# Side-chain requirements of a nanobody against a DUF2203 family protein

A cysteine, set in a loop just beyond a short, highly charged strand, was the most distinctive residue of the site examined on the target, a DUF2203 family protein from Planctomycetota. Nearby helices presented tyrosines, lysines and a nonpolar patch.

Target sequence: MATSSQGADVKLFTREEADKTLPLVRVIVRDIVTDYDVYTKKQQELNAITARMAAKPTKDDLRFQQTLEDEVGVVKKRIAEAAMELEKLGIEIKDCQLGLVDFPAKVSGDIAYLCWKFDEAKIAFWHGLSEGFTGRKPLT

Starting nanobody: QVQLQESGGGLVQPGGSLRLSCAASGTIRSFNYVGWYRQAPGKERELVASIIGDDIIMYAESVEGRFTISRDNVKNTLYLQMNSLKPEDTAMYYCRDVQTDSWGQGTQVTVSS

The predicted pose of the binder on its target:
Amino acid sequence: MATSSQGADVKLFTREEADKTLPLVRVIVRDIVTDYDVYTKKQQELNAITARMAAKPTKDDLRFQQTLEDEVGVVKKRIAEAAMELEKLGIEIKDCQLGLVDFPAKVSGDIAYLCWKFDEAKIAFWHGLSEGFTGRKPLT
Amino acid sequence: QVQLQESGGGLVQPGGSLRLSCAASGTIRSFNYVGWYRQAPGKERELVASIIGDDIIMYAESVEGRFTISRDNVKNTLYLQMNSLKPEDTAMYYCRDVQTDSWGQGTQVTVSS
Repeated sequence: MATSSQGADVKLFTREEADKTLPLVRVIVRDIVTDYDVYTKKQQELNAITARMAAKPTKDDLRFQQTLEDEVGVVKKRIAEAAMELEKLGIEIKDCQLGLVDFPAKVSGDIAYLCWKFDEAKIAFWHGLSEGFTGRKPLT
Repeated sequence: QVQLQESGGGLVQPGGSLRLSCAASGTIRSFNYVGWYRQAPGKERELVASIIGDDIIMYAESVEGRFTISRDNVKNTLYLQMNSLKPEDTAMYYCRDVQTDSWGQGTQVTVSS
């Protein structure tokens, strides 16, 4: 049974095209990384209050829990909207905590990814379709 | 090596519903960043919906409010509930594990008036 390494057409970037997007991409990814940190901290607070409430919930506890749930919801929506902005550019967010993005590209004639981590100055790395960030190689 | 198999496509009238499934097998690390994509003939692939991490969900504007993505981490299965289907939703639908960049073979959805 055959597996498809690519089930659909994608926009392919040149290194130059990817570098030209970086001023915009950096702003979007900075927002994602910042909001993801807020999200994880508020989720920890929510988990803590939820655990305490299992024993003796008060009306103030219920109000505070609802406030945290609403705040977490807002932050998740912002992250999703920022990730969608990248998707509309043909750029894939791969890790919201580290700020990793991949640009579909051809490298040496093969389909691959140009790889960028927030706050690198330029597009300087690539990896194969199944290699990911840890397998990335410098561009020559 | 994760392997993905879509099912649940078919022919449906406008306003109808379908539920797509994507079963993951093989070497599965987390099934943690997964999504549905679609491609109509002569058009570029587009994101339909995805789940990032535990519960950050994206929807394309064209499907928000009509489609619902969900995941069963016990069964390693991704779902797409599609309601209020329109002819513009006609496409081949693909499941993807973004983390491993793995794609399924696709399942055809046809909405015919």

All structures and outcomes came from computation, and none was measured experimentally. Residues were numbered sequentially along each chain rather than by an antibody convention. Each candidate was made from, and compared with, the best design so far, termed the baseline.

In the starting model, the binder's CDR2 lay against the target helices, while CDR1 and CDR3 met the strand. Framework residues also took part, with Leu47 resting on target Met84 and Glu87.

(1) The Ile52→Pro/Ile56→Leu candidate was set against the starting design, and its predicted binding was far inferior. In CDR2, Ile52 had grazed target Ala83 and Cys96, while Ile56 had nestled among target Tyr36, Tyr39, Lys76, Ile79 and Ala80. The candidate could not be placed reliably on the target. Proline may have distorted the loop, although its effect was not separated from that of leucine.

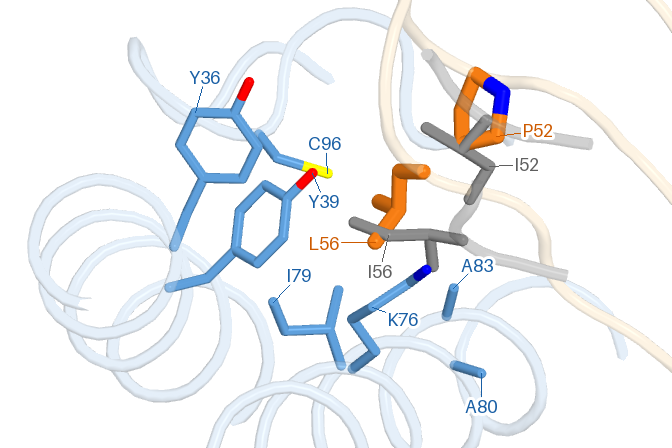
Ile52→Pro/Ile56→Leu near target Tyr36, Tyr39, Lys76, Ala83 and Cys96, with old side chains in gray, new ones in orange and target residues in blue. Dashes in these pictures mark polar contacts in a single prediction; the description keeps to bonds found in a majority of the models.

(2) Applied to the baseline, Tyr59→Asp/Arg96→Pro strongly disfavored modelled binding. Tyr59 in CDR2 had only brushed target Met84, but Arg96 in CDR3 had formed a salt bridge with target Glu92 and a hydrogen bond to target Tyr113. No dependable complex emerged, plausibly because proline could supply neither interaction and also constrained the backbone.

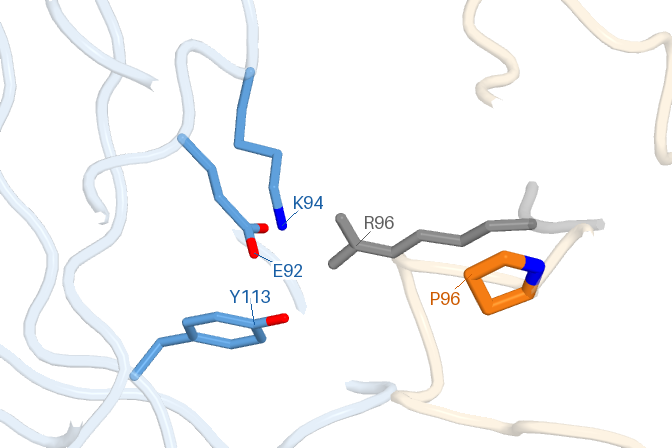
Arg96→Pro beside target Glu92, Lys94 and Tyr113.

(3) When the binder carried Asp55→Ile/Asp101→Tyr, its predicted affinity fell steeply. Asp55 in CDR2 had paired with target Lys76 and hydrogen-bonded to Tyr39, whereas isoleucine merely lay against Tyr36 and Tyr39. In CDR3, Tyr101 contacted target Val10, Ile111, Tyr113 and Leu129 but lacked the aspartate's hydrogen bond to Tyr113. The binder shifted, and the added nonpolar contact apparently did not compensate for the lost polar bonds.

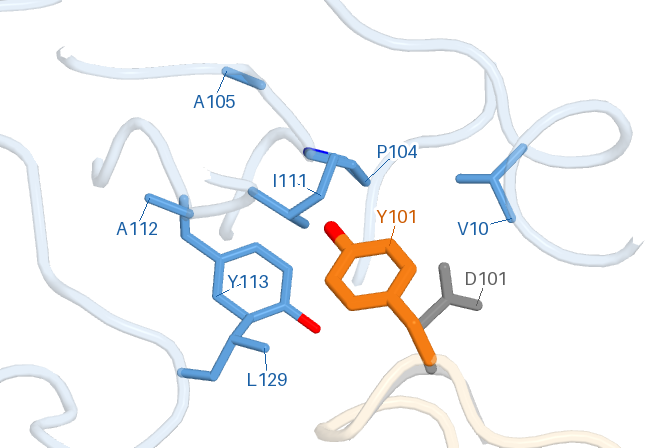
Asp101→Tyr among target Val10, Ile111, Tyr113 and Leu129.

(4) With Ile52→Met applied, computed binding went up. The longer, flexible methionine settled against target Ala83 and Cys96, which isoleucine had scarcely reached, and this closer fit probably explained the gain. Binder Tyr33 also moved its hydrogen bond from the backbone of target Ile93 to that of Cys96. This candidate became the baseline.

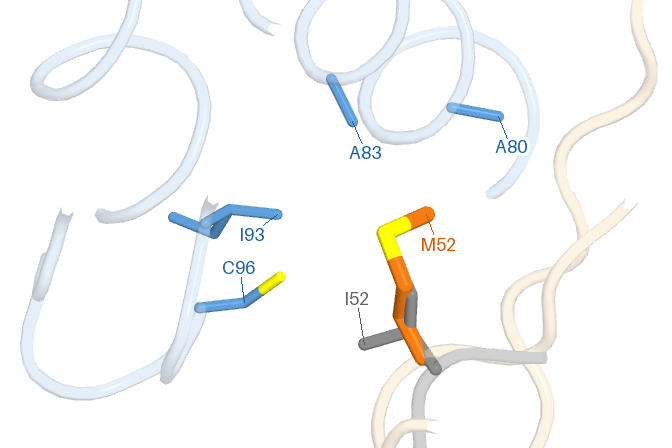
Ile52→Met with target Ala80, Ala83, Ile93 and Cys96.

(5) Compared with the new baseline, Tyr33→Phe/Thr100→Phe was inferior in predicted binding. Lacking a hydroxyl, Phe33 in CDR1 lay on target Ile93 and Lys94 without the hydrogen bond to the Cys96 backbone. Position 100 in CDR3 remained marginal, near target Leu129, so the missing hydroxyl was the likelier cause, though it was not isolated.

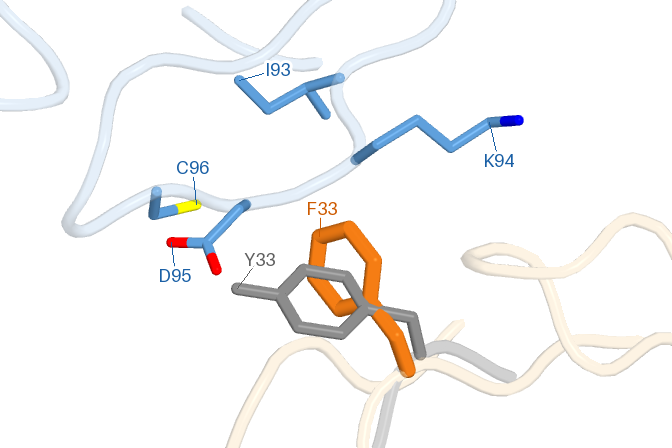
Tyr33→Phe alongside target Ile93, Lys94, Asp95 and Cys96.

(6) Introduced into CDR2, Gly53→Arg/Met58→Leu favored modelled binding. Glycine had hardly contacted target Tyr36, whereas arginine formed a salt bridge with target Asp95. Leu58 covered target Ala80 as well as Ala83 and Met84, which methionine had already reached. Elsewhere, binder Tyr33 returned to the target Ile93 backbone, and framework Tyr37 gained a hydrogen bond to target Glu92. Both replacements joined Met52 in the baseline.

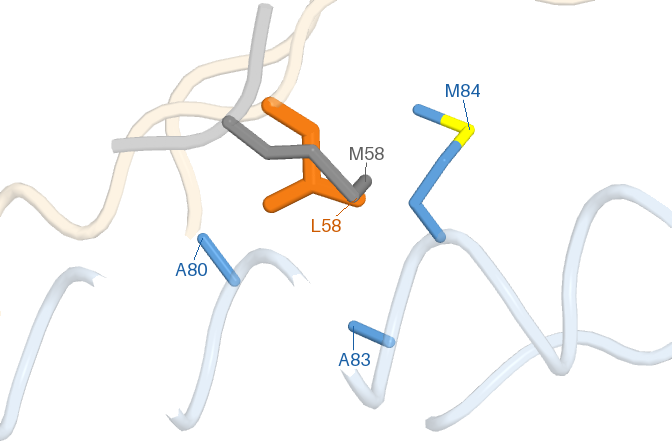
Met58→Leu facing target Ala80, Ala83 and Met84.

(7) In a binder bearing Asp54→Arg, expected affinity dropped sharply. Asp54 in CDR2 had lain against target Tyr36 and Tyr39 and hydrogen-bonded to both, while its backbone bonded to target Lys76. Arginine still engaged the tyrosines, but the Lys76 bond vanished, as did the bridge from binder Arg53 to target Asp95. A long cation probably suited this position poorly, with a lysine so close.

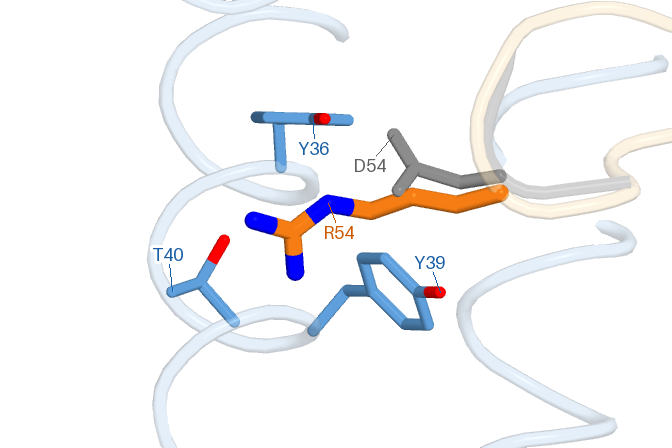
Asp54→Arg near target Tyr36, Tyr39 and Thr40.

(8) When Arg53→Glu/Ile56→Glu was applied, predicted binding went down greatly. Glu53 lost the bridge to target Asp95 and found no stable partner. Glu56 left target Lys76, Ile79 and Ala80 to pair with target Lys59 in a different binding arrangement. Repulsion from Asp95 and the cost of burying a charge could both have contributed.

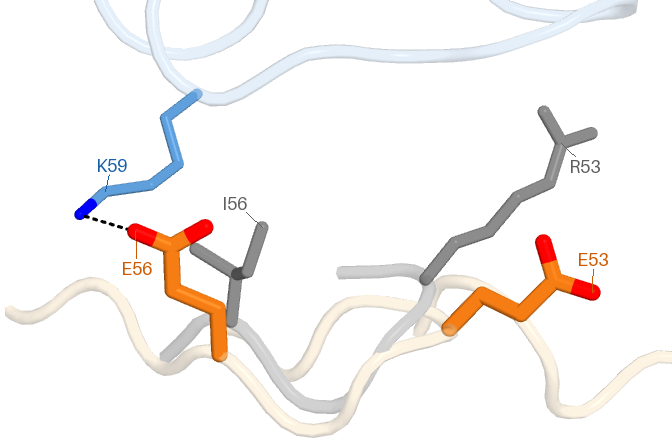
Arg53→Glu/Ile56→Glu with target Lys59.

(9) Set against the baseline, Ile56→Pro/Arg96→Ile proved far inferior in computed binding. It removed both the isoleucine resting on target Lys76, Ile79 and Ala80 and the arginine holding target Glu92 and Tyr113. No trustworthy placement was obtained, so the loss could not be apportioned between them.

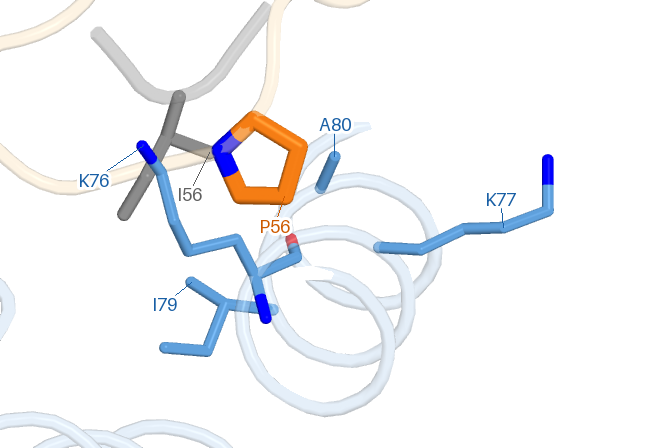
Ile56→Pro beside target Lys76, Lys77, Ile79 and Ala80.

(10) Applied alone, Tyr33→Arg disfavored predicted binding. Arginine traded the hydrogen bond to the target Ile93 backbone for a salt bridge with target Glu87, and some framework contacts with target Glu92 and Asp9 disappeared. Together with the phenylalanine result, this suggested that the site preferred a tyrosine able to bond to its backbone.

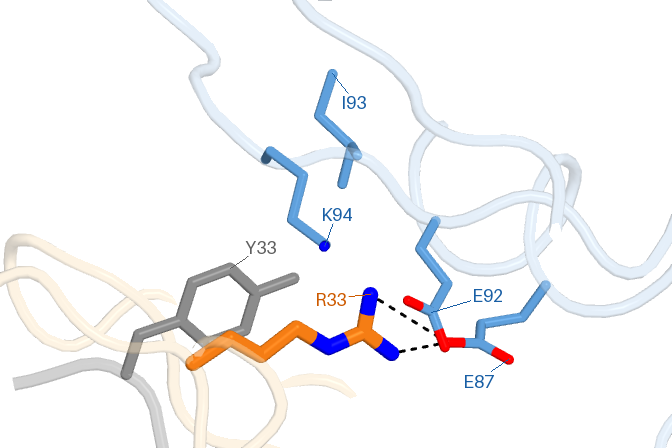
Tyr33→Arg with target Glu87, Glu92, Ile93 and Lys94.

(11) When the binder carried Asp54→His, its modelled affinity fell markedly. Histidine stayed against both target tyrosines and bonded to Tyr36, but lost the hydrogen bonds to target Tyr39 and Lys76. Binder Arg53 again parted from target Asp95. A largely neutral ring seemed a poor substitute for the carboxylate.

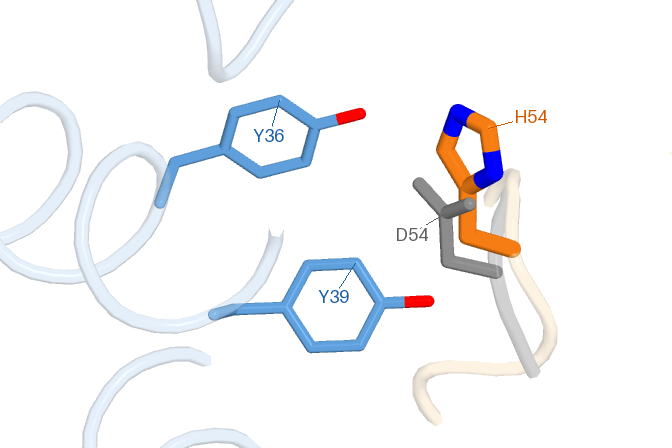
Asp54→His beside target Tyr36 and Tyr39.

(12) With Asp54→Glu/Tyr59→Gln applied, computed binding stayed about flat. Glutamate preserved the negative charge and the bonds to target Tyr36 and Lys76, though not that to Tyr39, and Gln59 only skimmed target Met84, as tyrosine had. The bridge from binder Arg53 to target Asp95 was lost here too, so its absence alone could hardly explain the earlier declines at position 54. The baseline was retained.

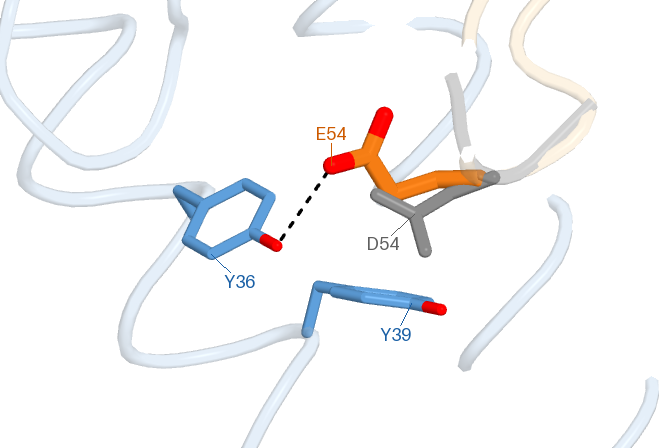
Asp54→Glu beside target Tyr36 and Tyr39.

(13) The Leu58→Met candidate was indistinguishable from the baseline in predicted binding. Both side chains covered target Ala80, Ala83 and Met84. Because this reversal left Arg53 in place, it pointed to the arginine as the main source of the sixth candidate's gain. Leucine was kept.

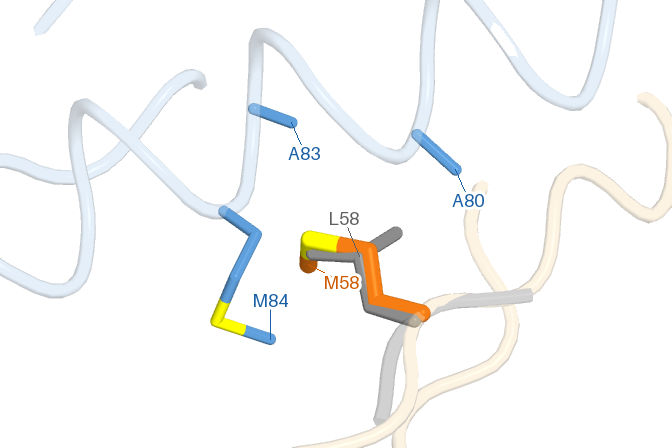
Leu58→Met facing target Ala80, Ala83 and Met84.

(14) Introduced together, Asp54→Glu/Asp101→Leu heavily disfavored modelled binding. Glu54 held target Tyr36 and Lys76 but left Tyr39. Leu101 added contact with target Tyr113 to the existing one with Leu129, while framework Tyr37 and Gln39 lost their bonds to target Glu92 and Asp9. Since Glu54 had been tolerated in another pairing, Leu101 was the likelier, though unproven, cause.

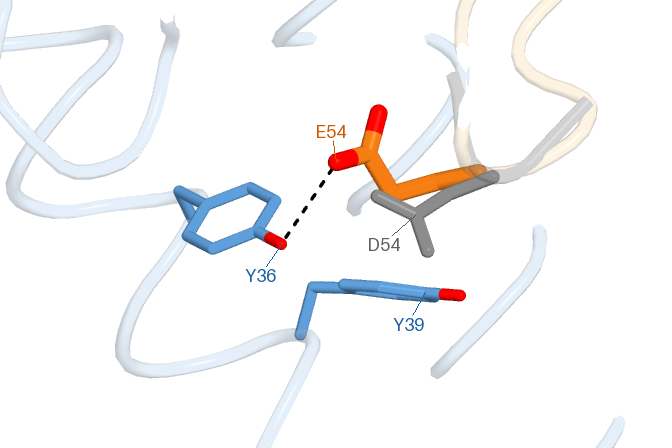
Asp54→Glu with target Tyr36 and Tyr39.

(15) In a binder bearing Asp54→Asn, predicted affinity fell. The amide kept contact with both target tyrosines and the bond to Tyr36, but the bonds to target Tyr39 and Lys76 were lost. As asparagine is nearly the same size as aspartate, the result suggested that the charge itself mattered.

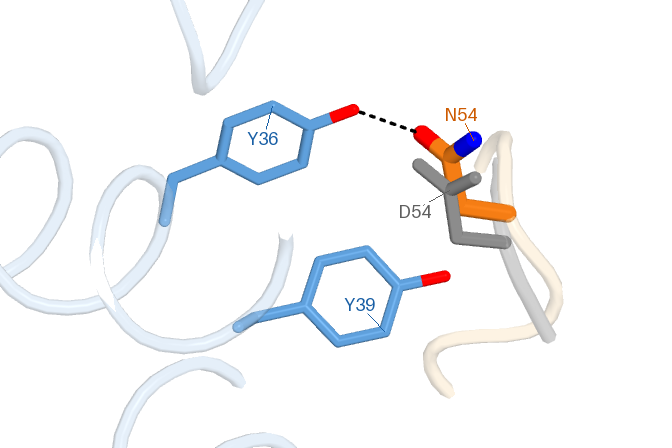
Asp54→Asn near target Tyr36 and Tyr39.

(16) When Met52→Tyr/Ile56→Ala was applied, expected binding went down substantially. In the baseline, Met52 rested on target Ile93, and Ile56 on target Lys76, Ile79 and Ala80. A rigid ring may have crowded the first site while alanine underfilled the second, but no reliable complex was available to confirm either idea.

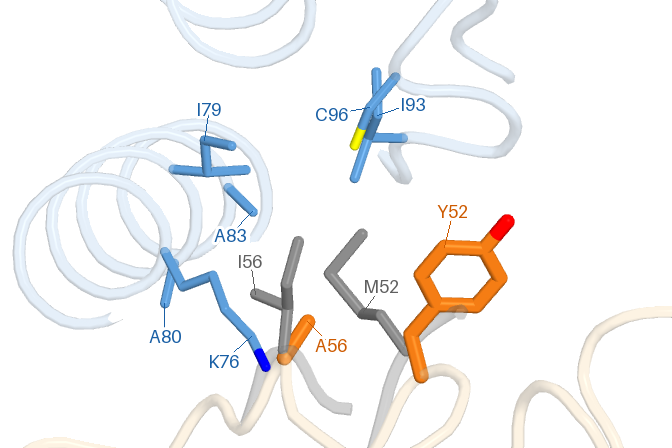
Met52→Tyr/Ile56→Ala among target Lys76, Ile79, Ala80, Ala83, Ile93 and Cys96.

(17) Compared with the baseline, Gln99→Ile was essentially equivalent in computed binding. This CDR3 position gave up its hydrogen bond to the target Lys94 backbone and kept only a glancing contact. Binder Met52 moved from target Ile93 to Cys96, and binder Ile56 gained contact with target Tyr36. The bond was presumably either dispensable or offset by these adjustments, and the replacement was not adopted.

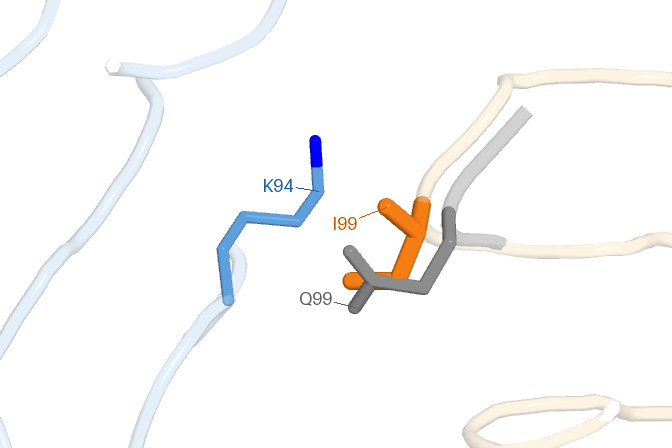
Gln99→Ile beside target Lys94.

The best design overall was the sixth candidate, carrying Ile52→Met/Gly53→Arg/Met58→Leu. Its interface was modelled with confidence, and its predicted binding was far better than that of the starting nanobody.

Final sequence: QVQLQESGGGLVQPGGSLRLSCAASGTIRSFNYVGWYRQAPGKERELVASIMRDDIILYAESVEGRFTISRDNVKNTLYLQMNSLKPEDTAMYYCRDVQTDSWGQGTQVTVSS

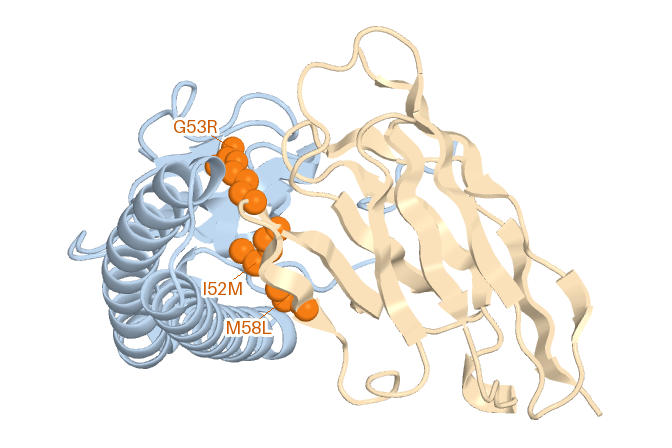
The whole final complex, with the target in pale blue, the binder in pale orange and binder Met52, Arg53 and Leu58 as orange spheres.

The predictions favored a CDR2 that combined aliphatic packing with well-placed charges. It carried methionine at 52 near target Ile93 and Cys96, arginine at 53 within reach of target Asp95, and an acidic residue at 54 beside target Tyr36, Tyr39 and Lys76. Against the helical patch from target Ile79 to Met84, either leucine or methionine served at 58, and isoleucine appeared preferred at 56, although it was never replaced alone.

Outside CDR2, the favored binder kept Tyr33 bonded to the target backbone and, on the evidence of paired replacements only, Arg96 against target Glu92 and Tyr113, and Asp101 near target Leu129. Framework Tyr37, Gln39, Arg45 and Leu47 extended the interface but were not varied, while positions 59 and 99 showed some tolerance. The predictions argued against neutral or positive residues at 54 and, less directly, against prolines in the contacting loops, acidic residues at 53 and 56, and hydrophobic replacements for Asp55 and Asp101.